# Mutations in a nanobody designed against Lipoprotein

Target, Lipoprotein: MRKSLFFLLVVPLLLVSQSCSYRLSLDGASIPPELKTINVMFFENTAPLVVNNMSQLFTEALKERIRSQTSLSLVRGEADATMEGQITGYTIAPAAIQATSDNRQPIAGQTRLSITVKAKYTNIANKKYNFEESFTRFKDFSGEIAPVEQSLIADINKQLTEDIFNRAFANW

Starting nanobody, numbered sequentially along the chain: QLQLVESGGGLVQAGGSMRLSCAASGTVSIIAMGWHRQAPGKQRELVAKIDSYGTDYDDSVKGRFTISRDNTKNTVYLQMNSLKVEDTAVYYCAAMVKSGGIKIYWGQGTQVTVSS

This is the structural model for those sequences.
Amino acid sequence: MRKSLFFLLVVPLLLVSQSCSYRLSLDGASIPPELKTINVMFFENTAPLVVNNMSQLFTEALKERIRSQTSLSLVRGEADATMEGQITGYTIAPAAIQATSDNRQPIAGQTRLSITVKAKYTNIANKKYNFEESFTRFKDFSGEIAPVEQSLIADINKQLTEDIFNRAFANW
Amino acid sequence: QLQLVESGGGLVQAGGSMRLSCAASGTVSIIAMGWHRQAPGKQRELVAKIDSYGTDYDDSVKGRFTISRDNTKNTVYLQMNSLKVEDTAVYYCAAMVKSGGIKIYWGQGTQVTVSS
């Protein structure tokens, strides 16, 4: 009885844990074998609204994603590939759906922080993988931005770096 | 969602030409389109791509193949000239879409057979 109940609980748990797509994670990345090094350059913040350390936060987030999800060595100077770009947008505006509905005012209303990054990827040995493209992500919030701004930036940077990573290294 | 439909494959003699077409239907933001091929017993490889950065080709087809796009029909083409037996493969159209994230859509594939 107890051995049977324990077996019933353990067997389903083992089946859930055998997700091949999660273990291989290679479904989201395809690195040509000749590509060993990458230079991730500093992403300068050129947005009209300036936020302290935004460039450092984004650039380090992108480096960490590449470091953790590939075997590429991050180097300074000449490399097999380069990743460069700029933060080109930082916008705080009312969320369209949550902005002042007639007589249905939410107590705080929803505000949208949007960040845009232009990224240029160059694979020196294999130009067919090159791109230059803008990526925009947003997060909605209530109340004042100051107490939540850093967490919003971190969340948005996670999404932006995922987009840029997949654009460069998706199994394409 | 997005659907990709390839056409134009078939049998051709070495030295000949063939044009593949890929019609994209849907209301999604396509950021790149390309042609891949998979020969028997080999891995699928990117042959040509077109995006806002331009066009690029695999070295084995450069100068012989041309990718182009007709924006009025949302269609991408692969013009294949000076075909070789080594070009025999199933050719797949692919589109990279930005919709909440990066996603790749694939066509069903079209067989190209180059006979000597």

All structures and outcomes here came from computational prediction, and none was measured in a lab.

## Trial 1: isoleucine 31 to phenylalanine

Ile31, in the binder's CDR1, rested against the target's Glu133. With phenylalanine there, the design came out behind the starting sequence, the first reference, in the prediction. No reliable binding pose emerged, perhaps because a rigid ring fitted less easily beside this target strand than an aliphatic side chain.

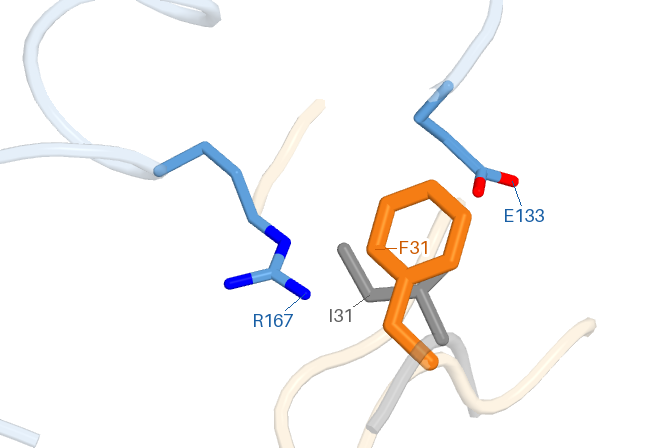
Isoleucine 31 to phenylalanine, with the old side chain gray, the new one orange, and target Glu133 and Arg167 blue. The close-ups each come from a single predicted structure, whose polar contacts are dashed; the description keeps to bonds found in a majority of the models.

## Trial 2: aspartate 58 to glutamate

Asp58 in CDR2 formed a salt bridge with the target's Lys128. Lengthening it to glutamate brought a predicted loss and left the binder's placement uncertain. The charge was unchanged, so the extra reach or flexibility may have been responsible.

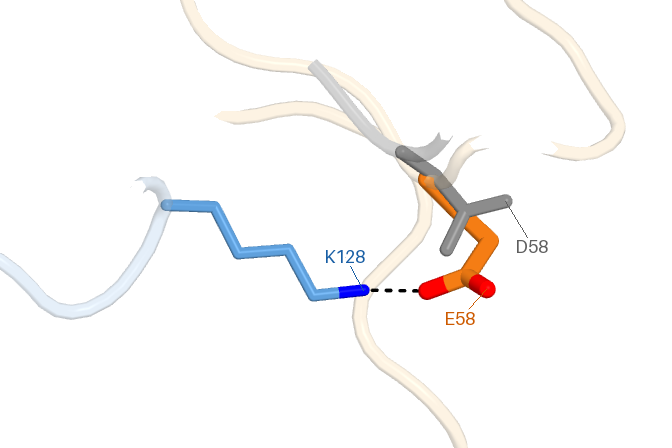
Aspartate 58 to glutamate, with target Lys128.

## Trial 3: isoleucine 102 to valine

Ile102 in CDR3 lay against Asp163 and Asn166 on a target helix. The valine variant fell behind in the prediction and could not be positioned with confidence. Being one carbon smaller, valine may have covered the helix less well.

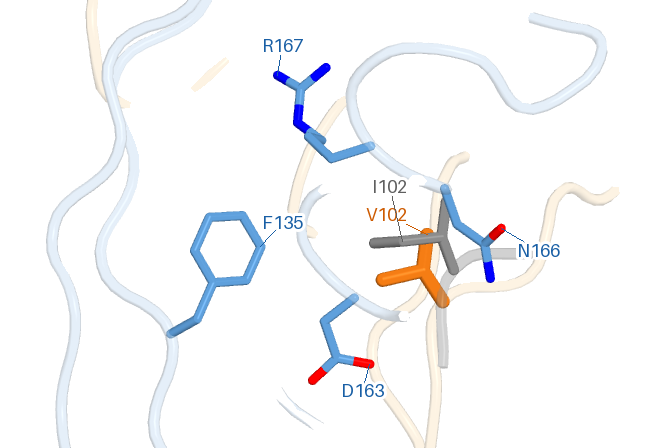
Isoleucine 102 to valine, with target Phe135, Asp163, Asn166 and Arg167.

## Trial 4: lysine 49 to tryptophan

Lys49 in CDR2 donated a hydrogen bond to the backbone of the target's Asn130. Replacing it with tryptophan was a predicted loss, with no dependable pose. A broad ring probably could not approach that loop as the slender, flexible lysine had.

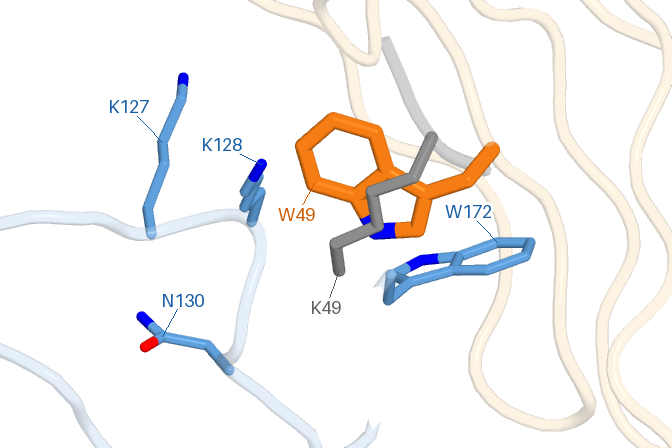
Lysine 49 to tryptophan, with target Lys127, Lys128, Asn130 and Trp172.

## Trial 5: alanine 94 to methionine

Ala94, at the base of CDR3, touched the target's last residue, Trp172. Methionine here came out behind in the prediction, and the arrangement of the complex became doubtful. The binder's Ala32, His36, Leu46, Met96 and Ile104 already surrounded that tryptophan, so a longer side chain may have crowded it.

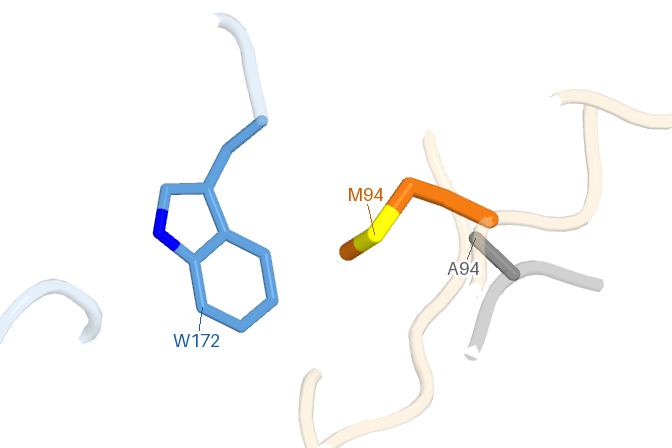
Alanine 94 to methionine, with target Trp172.

## Trial 6: methionine 96 to tryptophan

Met96 in CDR3 contacted both Arg167 and Trp172 of the target. Mutation to tryptophan gave a predicted loss and no trustworthy placement. Methionine can bend to fit between neighbours, which a stiff indole ring presumably could not do.

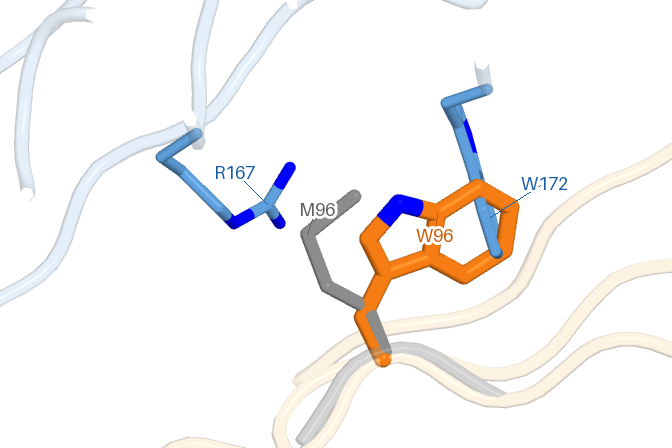
Methionine 96 to tryptophan, overlaid on the reference pose, with target Arg167 and Trp172.

## Trial 7: isoleucine 31 to leucine, aspartate 51 to serine, isoleucine 102 to phenylalanine

This trial changed all three CDRs. The binder's Ile31 had touched target Glu133, its Asp51 had formed a salt bridge with target Arg167, and its Ile102 had met target Asp163 and Asn166. The combination came out behind in the prediction, without a settled pose. Removing the salt bridge or adding bulk against the helix could have hurt, but the effects could not be separated.

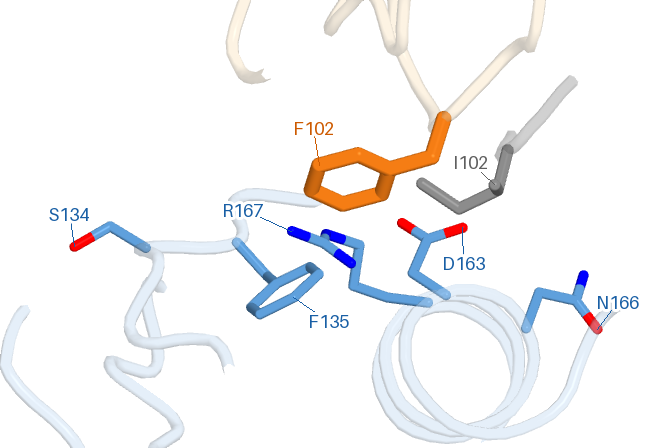
Isoleucine 102 to phenylalanine, with target Ser134, Phe135, Asp163, Asn166 and Arg167.

## Trial 8: lysine 49 to tyrosine

The binder's Lys49, hydrogen-bonded to the backbone of target Asn130, was next changed to tyrosine. A predicted loss followed, and the binding geometry was unclear. Together with the tryptophan result, this suggested that the site disfavored aromatic rings, even those able to donate a hydrogen bond.

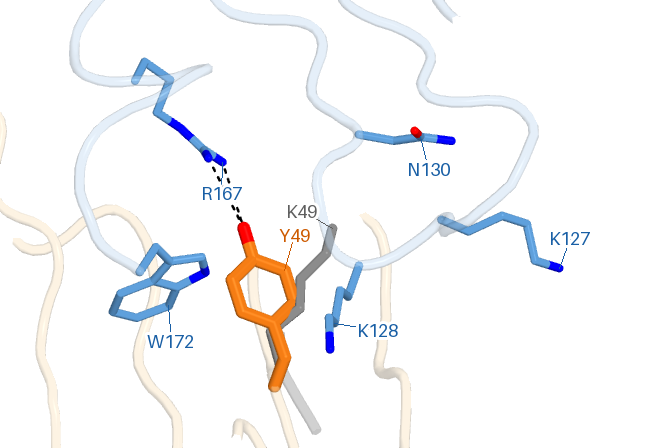
Lysine 49 to tyrosine, with target Lys127, Lys128, Asn130, Arg167 and Trp172.

## Trial 9: isoleucine 31 to leucine, valine 97 to threonine, lysine 98 to serine

The binder's Ile31 sat against target Glu133. In CDR3, Val97 had no consistent partner, while Lys98 hydrogen-bonded to the backbone of target Ser134 and leaned on target Phe135. The triple mutant came out about level in the prediction, so the starting design remained the reference.

Leu31 kept the contact with target Glu133, but neither Thr97 nor Ser98 engaged the target steadily. The binder's Gly100 lost its backbone hydrogen bond to target Arg137, and its Asp51 came near the like-charged Glu133. Either the lost contacts mattered little or something offset them; the contacts did not show which.

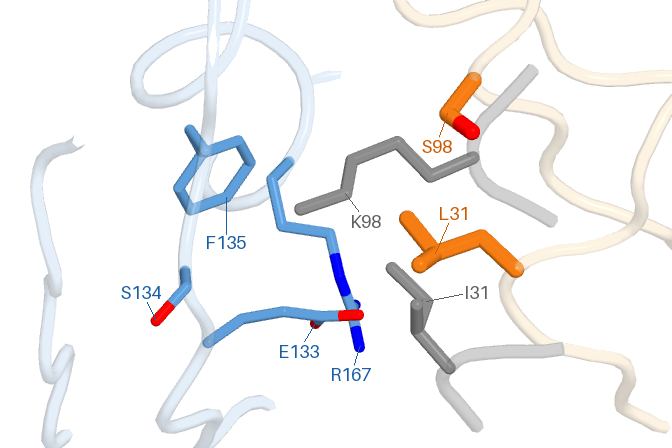
Isoleucine 31 to leucine and lysine 98 to serine, with target Glu133, Ser134, Phe135 and Arg167.

## Trial 10: isoleucine 104 to glutamate

Ile104 in CDR3 was among the side chains surrounding the target's Trp172. Glutamate in its place produced a predicted loss, and no convincing complex formed in the model. Putting a charge where a nonpolar group had met the indole ring was the likely cost.

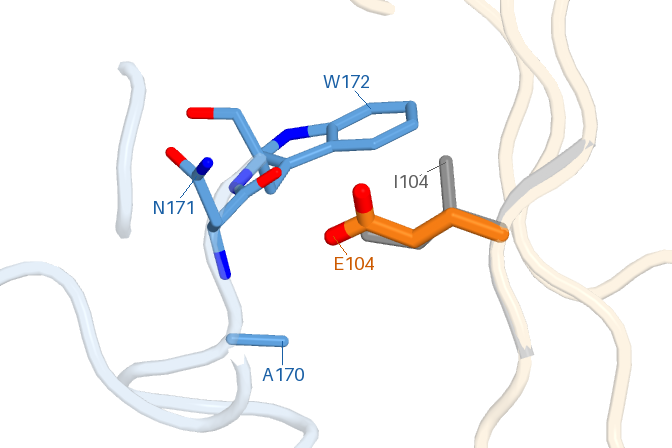
Isoleucine 104 to glutamate, overlaid on the reference pose, with target Ala170, Asn171 and Trp172.

## Trial 11: isoleucine 31 to leucine, alanine 94 to leucine, lysine 98 to tyrosine

In the reference, Ile31 touched target Glu133, Ala94 touched target Trp172, and Lys98 reached the target's Ser134 backbone and Phe135. Together the three mutations gave a large predicted gain, and this design became the reference.

Leu31 and Leu94 kept their predecessors' partners. Tyr98 lay against target Phe135 and Asp163 and hydrogen-bonded to both Asp163 and the target's Thr136 backbone. The binder also shifted. Its Lys49 gave up the bond to target Asn130 and met Trp172, while its Leu46 and Asp58 lost their respective backbone hydrogen bond and salt bridge to target Lys128. Tyrosine's ring and hydroxyl, linking a target strand to a helix, offered a plausible explanation for the gain, although this trial isolated no single mutation.

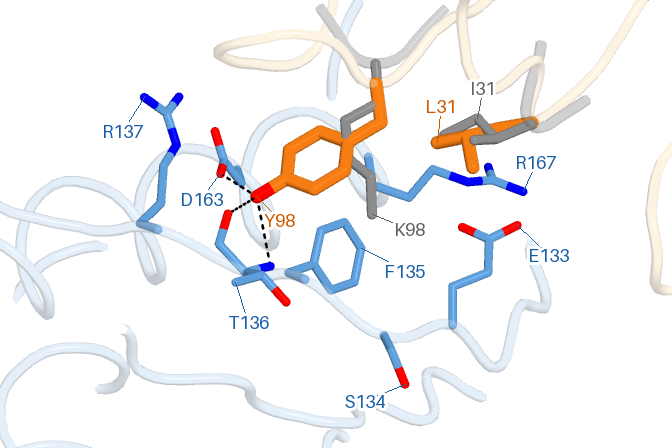
Lysine 98 to tyrosine and isoleucine 31 to leucine, with target Glu133 through Arg137, Asp163 and Arg167.

## Trial 12: alanine 32 to tyrosine

Ala32 in CDR1 placed its methyl group against the target's Trp172. Tyrosine there came out far behind the new reference in the prediction. The binder could not be placed reliably, probably because the ring claimed space that the tryptophan needed.

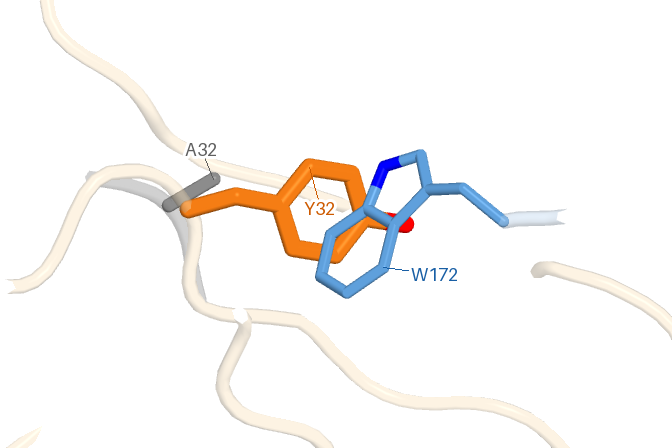
Alanine 32 to tyrosine, overlaid on the reference pose, with target Trp172.

## Trial 13: aspartate 51 to tyrosine, serine 52 to arginine, methionine 96 to tryptophan

In CDR2, Asp51 paired with target Arg167 and Ser52 had no lasting target contact, while Met96 in CDR3 touched target Arg167 and Trp172. Enlarging all three caused a large predicted loss and left the pose unresolved. Tryptophan 96 had already fallen behind on its own, and removing the acid that paired with Arg167 may have added to the cost. Each mutation's share remained unknown.

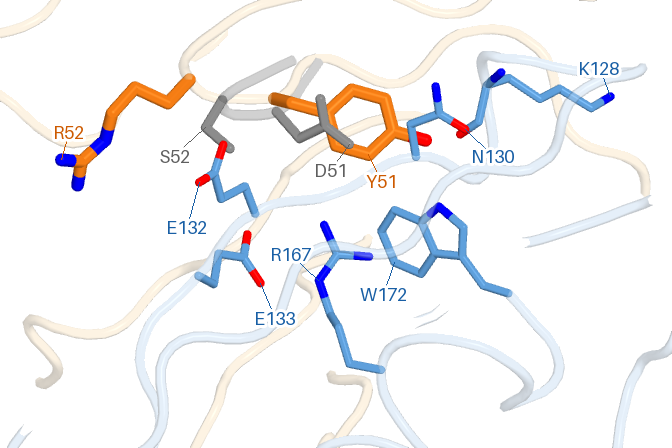
Serine 52 to arginine and aspartate 51 to tyrosine, overlaid on the reference pose, with target Lys128, Asn130, Glu132, Glu133, Arg167 and Trp172.

## Trial 14: leucine 94 to alanine

The binder's Leu94, in contact with target Trp172, was returned to alanine while Leu31 and Tyr98 stayed. This design came out ahead in the prediction and became the reference.

Ala94 still touched the tryptophan, and the pose shifted again. The binder's Leu46 recovered its backbone hydrogen bond to target Lys128 and its contact with target Tyr129. Its Lys49 left Trp172 and bonded once more to the target's Asn130 backbone. As with methionine, leucine's bulk seemed to have hindered seating around the tryptophan. The gain in trial 11 therefore appeared to belong to Tyr98, Leu31 or both.

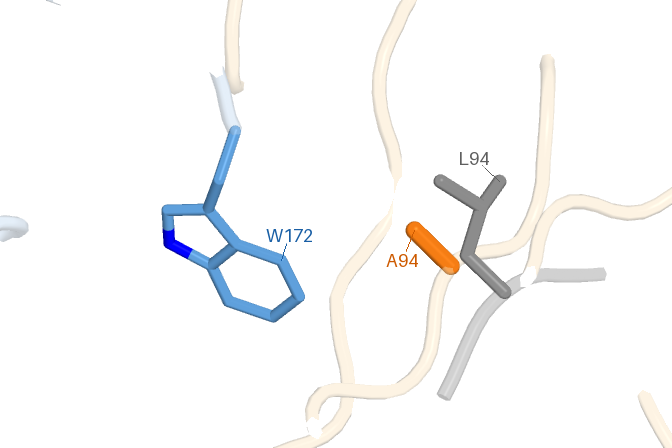
Leucine 94 to alanine, with target Trp172.

## Trial 15: tyrosine 53 to isoleucine

Tyr53 in CDR2 rested on the target's Glu132. Exchanging it for isoleucine yielded a predicted gain, and the mutation was kept. Ile53 touched target Asn130 and Phe131 as well as Glu132, and the binder's neighbouring Ser52 gained a hydrogen bond to the Glu132 backbone. The compact, branched side chain probably let CDR2 settle closer to the start of this target strand.

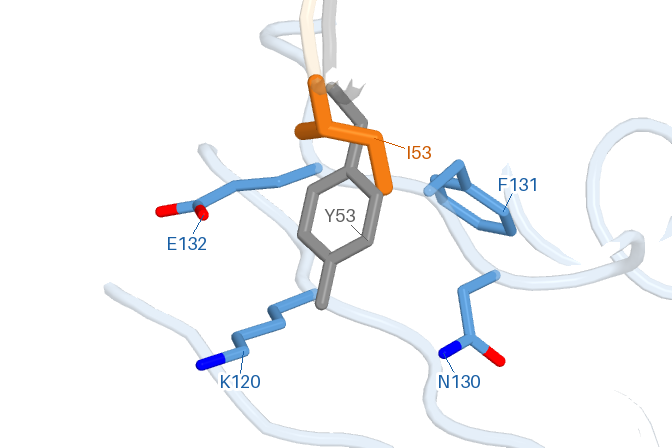
Tyrosine 53 to isoleucine, with target Lys120, Asn130, Phe131 and Glu132.

## The final design

The best design carried isoleucine 31 to leucine, tyrosine 53 to isoleucine and lysine 98 to tyrosine. It came out far ahead of the start in the prediction, with a confidently modelled interface.

Final sequence: QLQLVESGGGLVQAGGSMRLSCAASGTVSILAMGWHRQAPGKQRELVAKIDSIGTDYDDSVKGRFTISRDNTKNTVYLQMNSLKVEDTAVYYCAAMVYSGGIKIYWGQGTQVTVSS

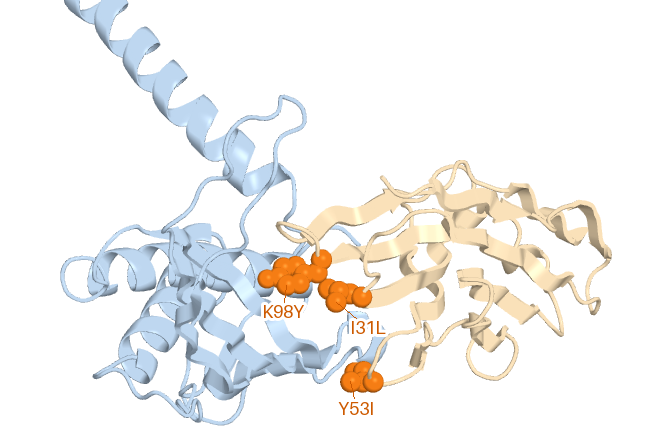
The whole final complex, with the target pale blue, the binder pale orange, and side chains that differ from the start as orange spheres.

## What the target wanted from a binder

The predictions favored a largely nonpolar cradle for the target's Trp172, built from the binder's Ala32, His36, Ala94, Met96 and Ile104. Alanine was preferred at 32 and 94, flexible methionine at 96 and a hydrophobic side chain at 104.

Along the target's strand and helix, the favored binder had tyrosine at 98, offering both packing and hydrogen bonds, though its benefit was never separated from that of leucine at 31. Isoleucine suited positions 53 and 102. Hydrogen bonds ran from the binder's Leu46, Lys49, Ser52 and Gly100 to the target's Lys128, Asn130, Glu132 and Arg137, respectively. In the final model, the binder's Asp51 and Asp58 formed salt bridges with target Arg167 and Lys128, although Asp51 also lay near the like-charged target Glu133.

The predictions argued against aromatic rings at binder positions 31, 32, 49 and 96, extra bulk at 94, glutamate at 58 or 104, and shortening 102 to valine.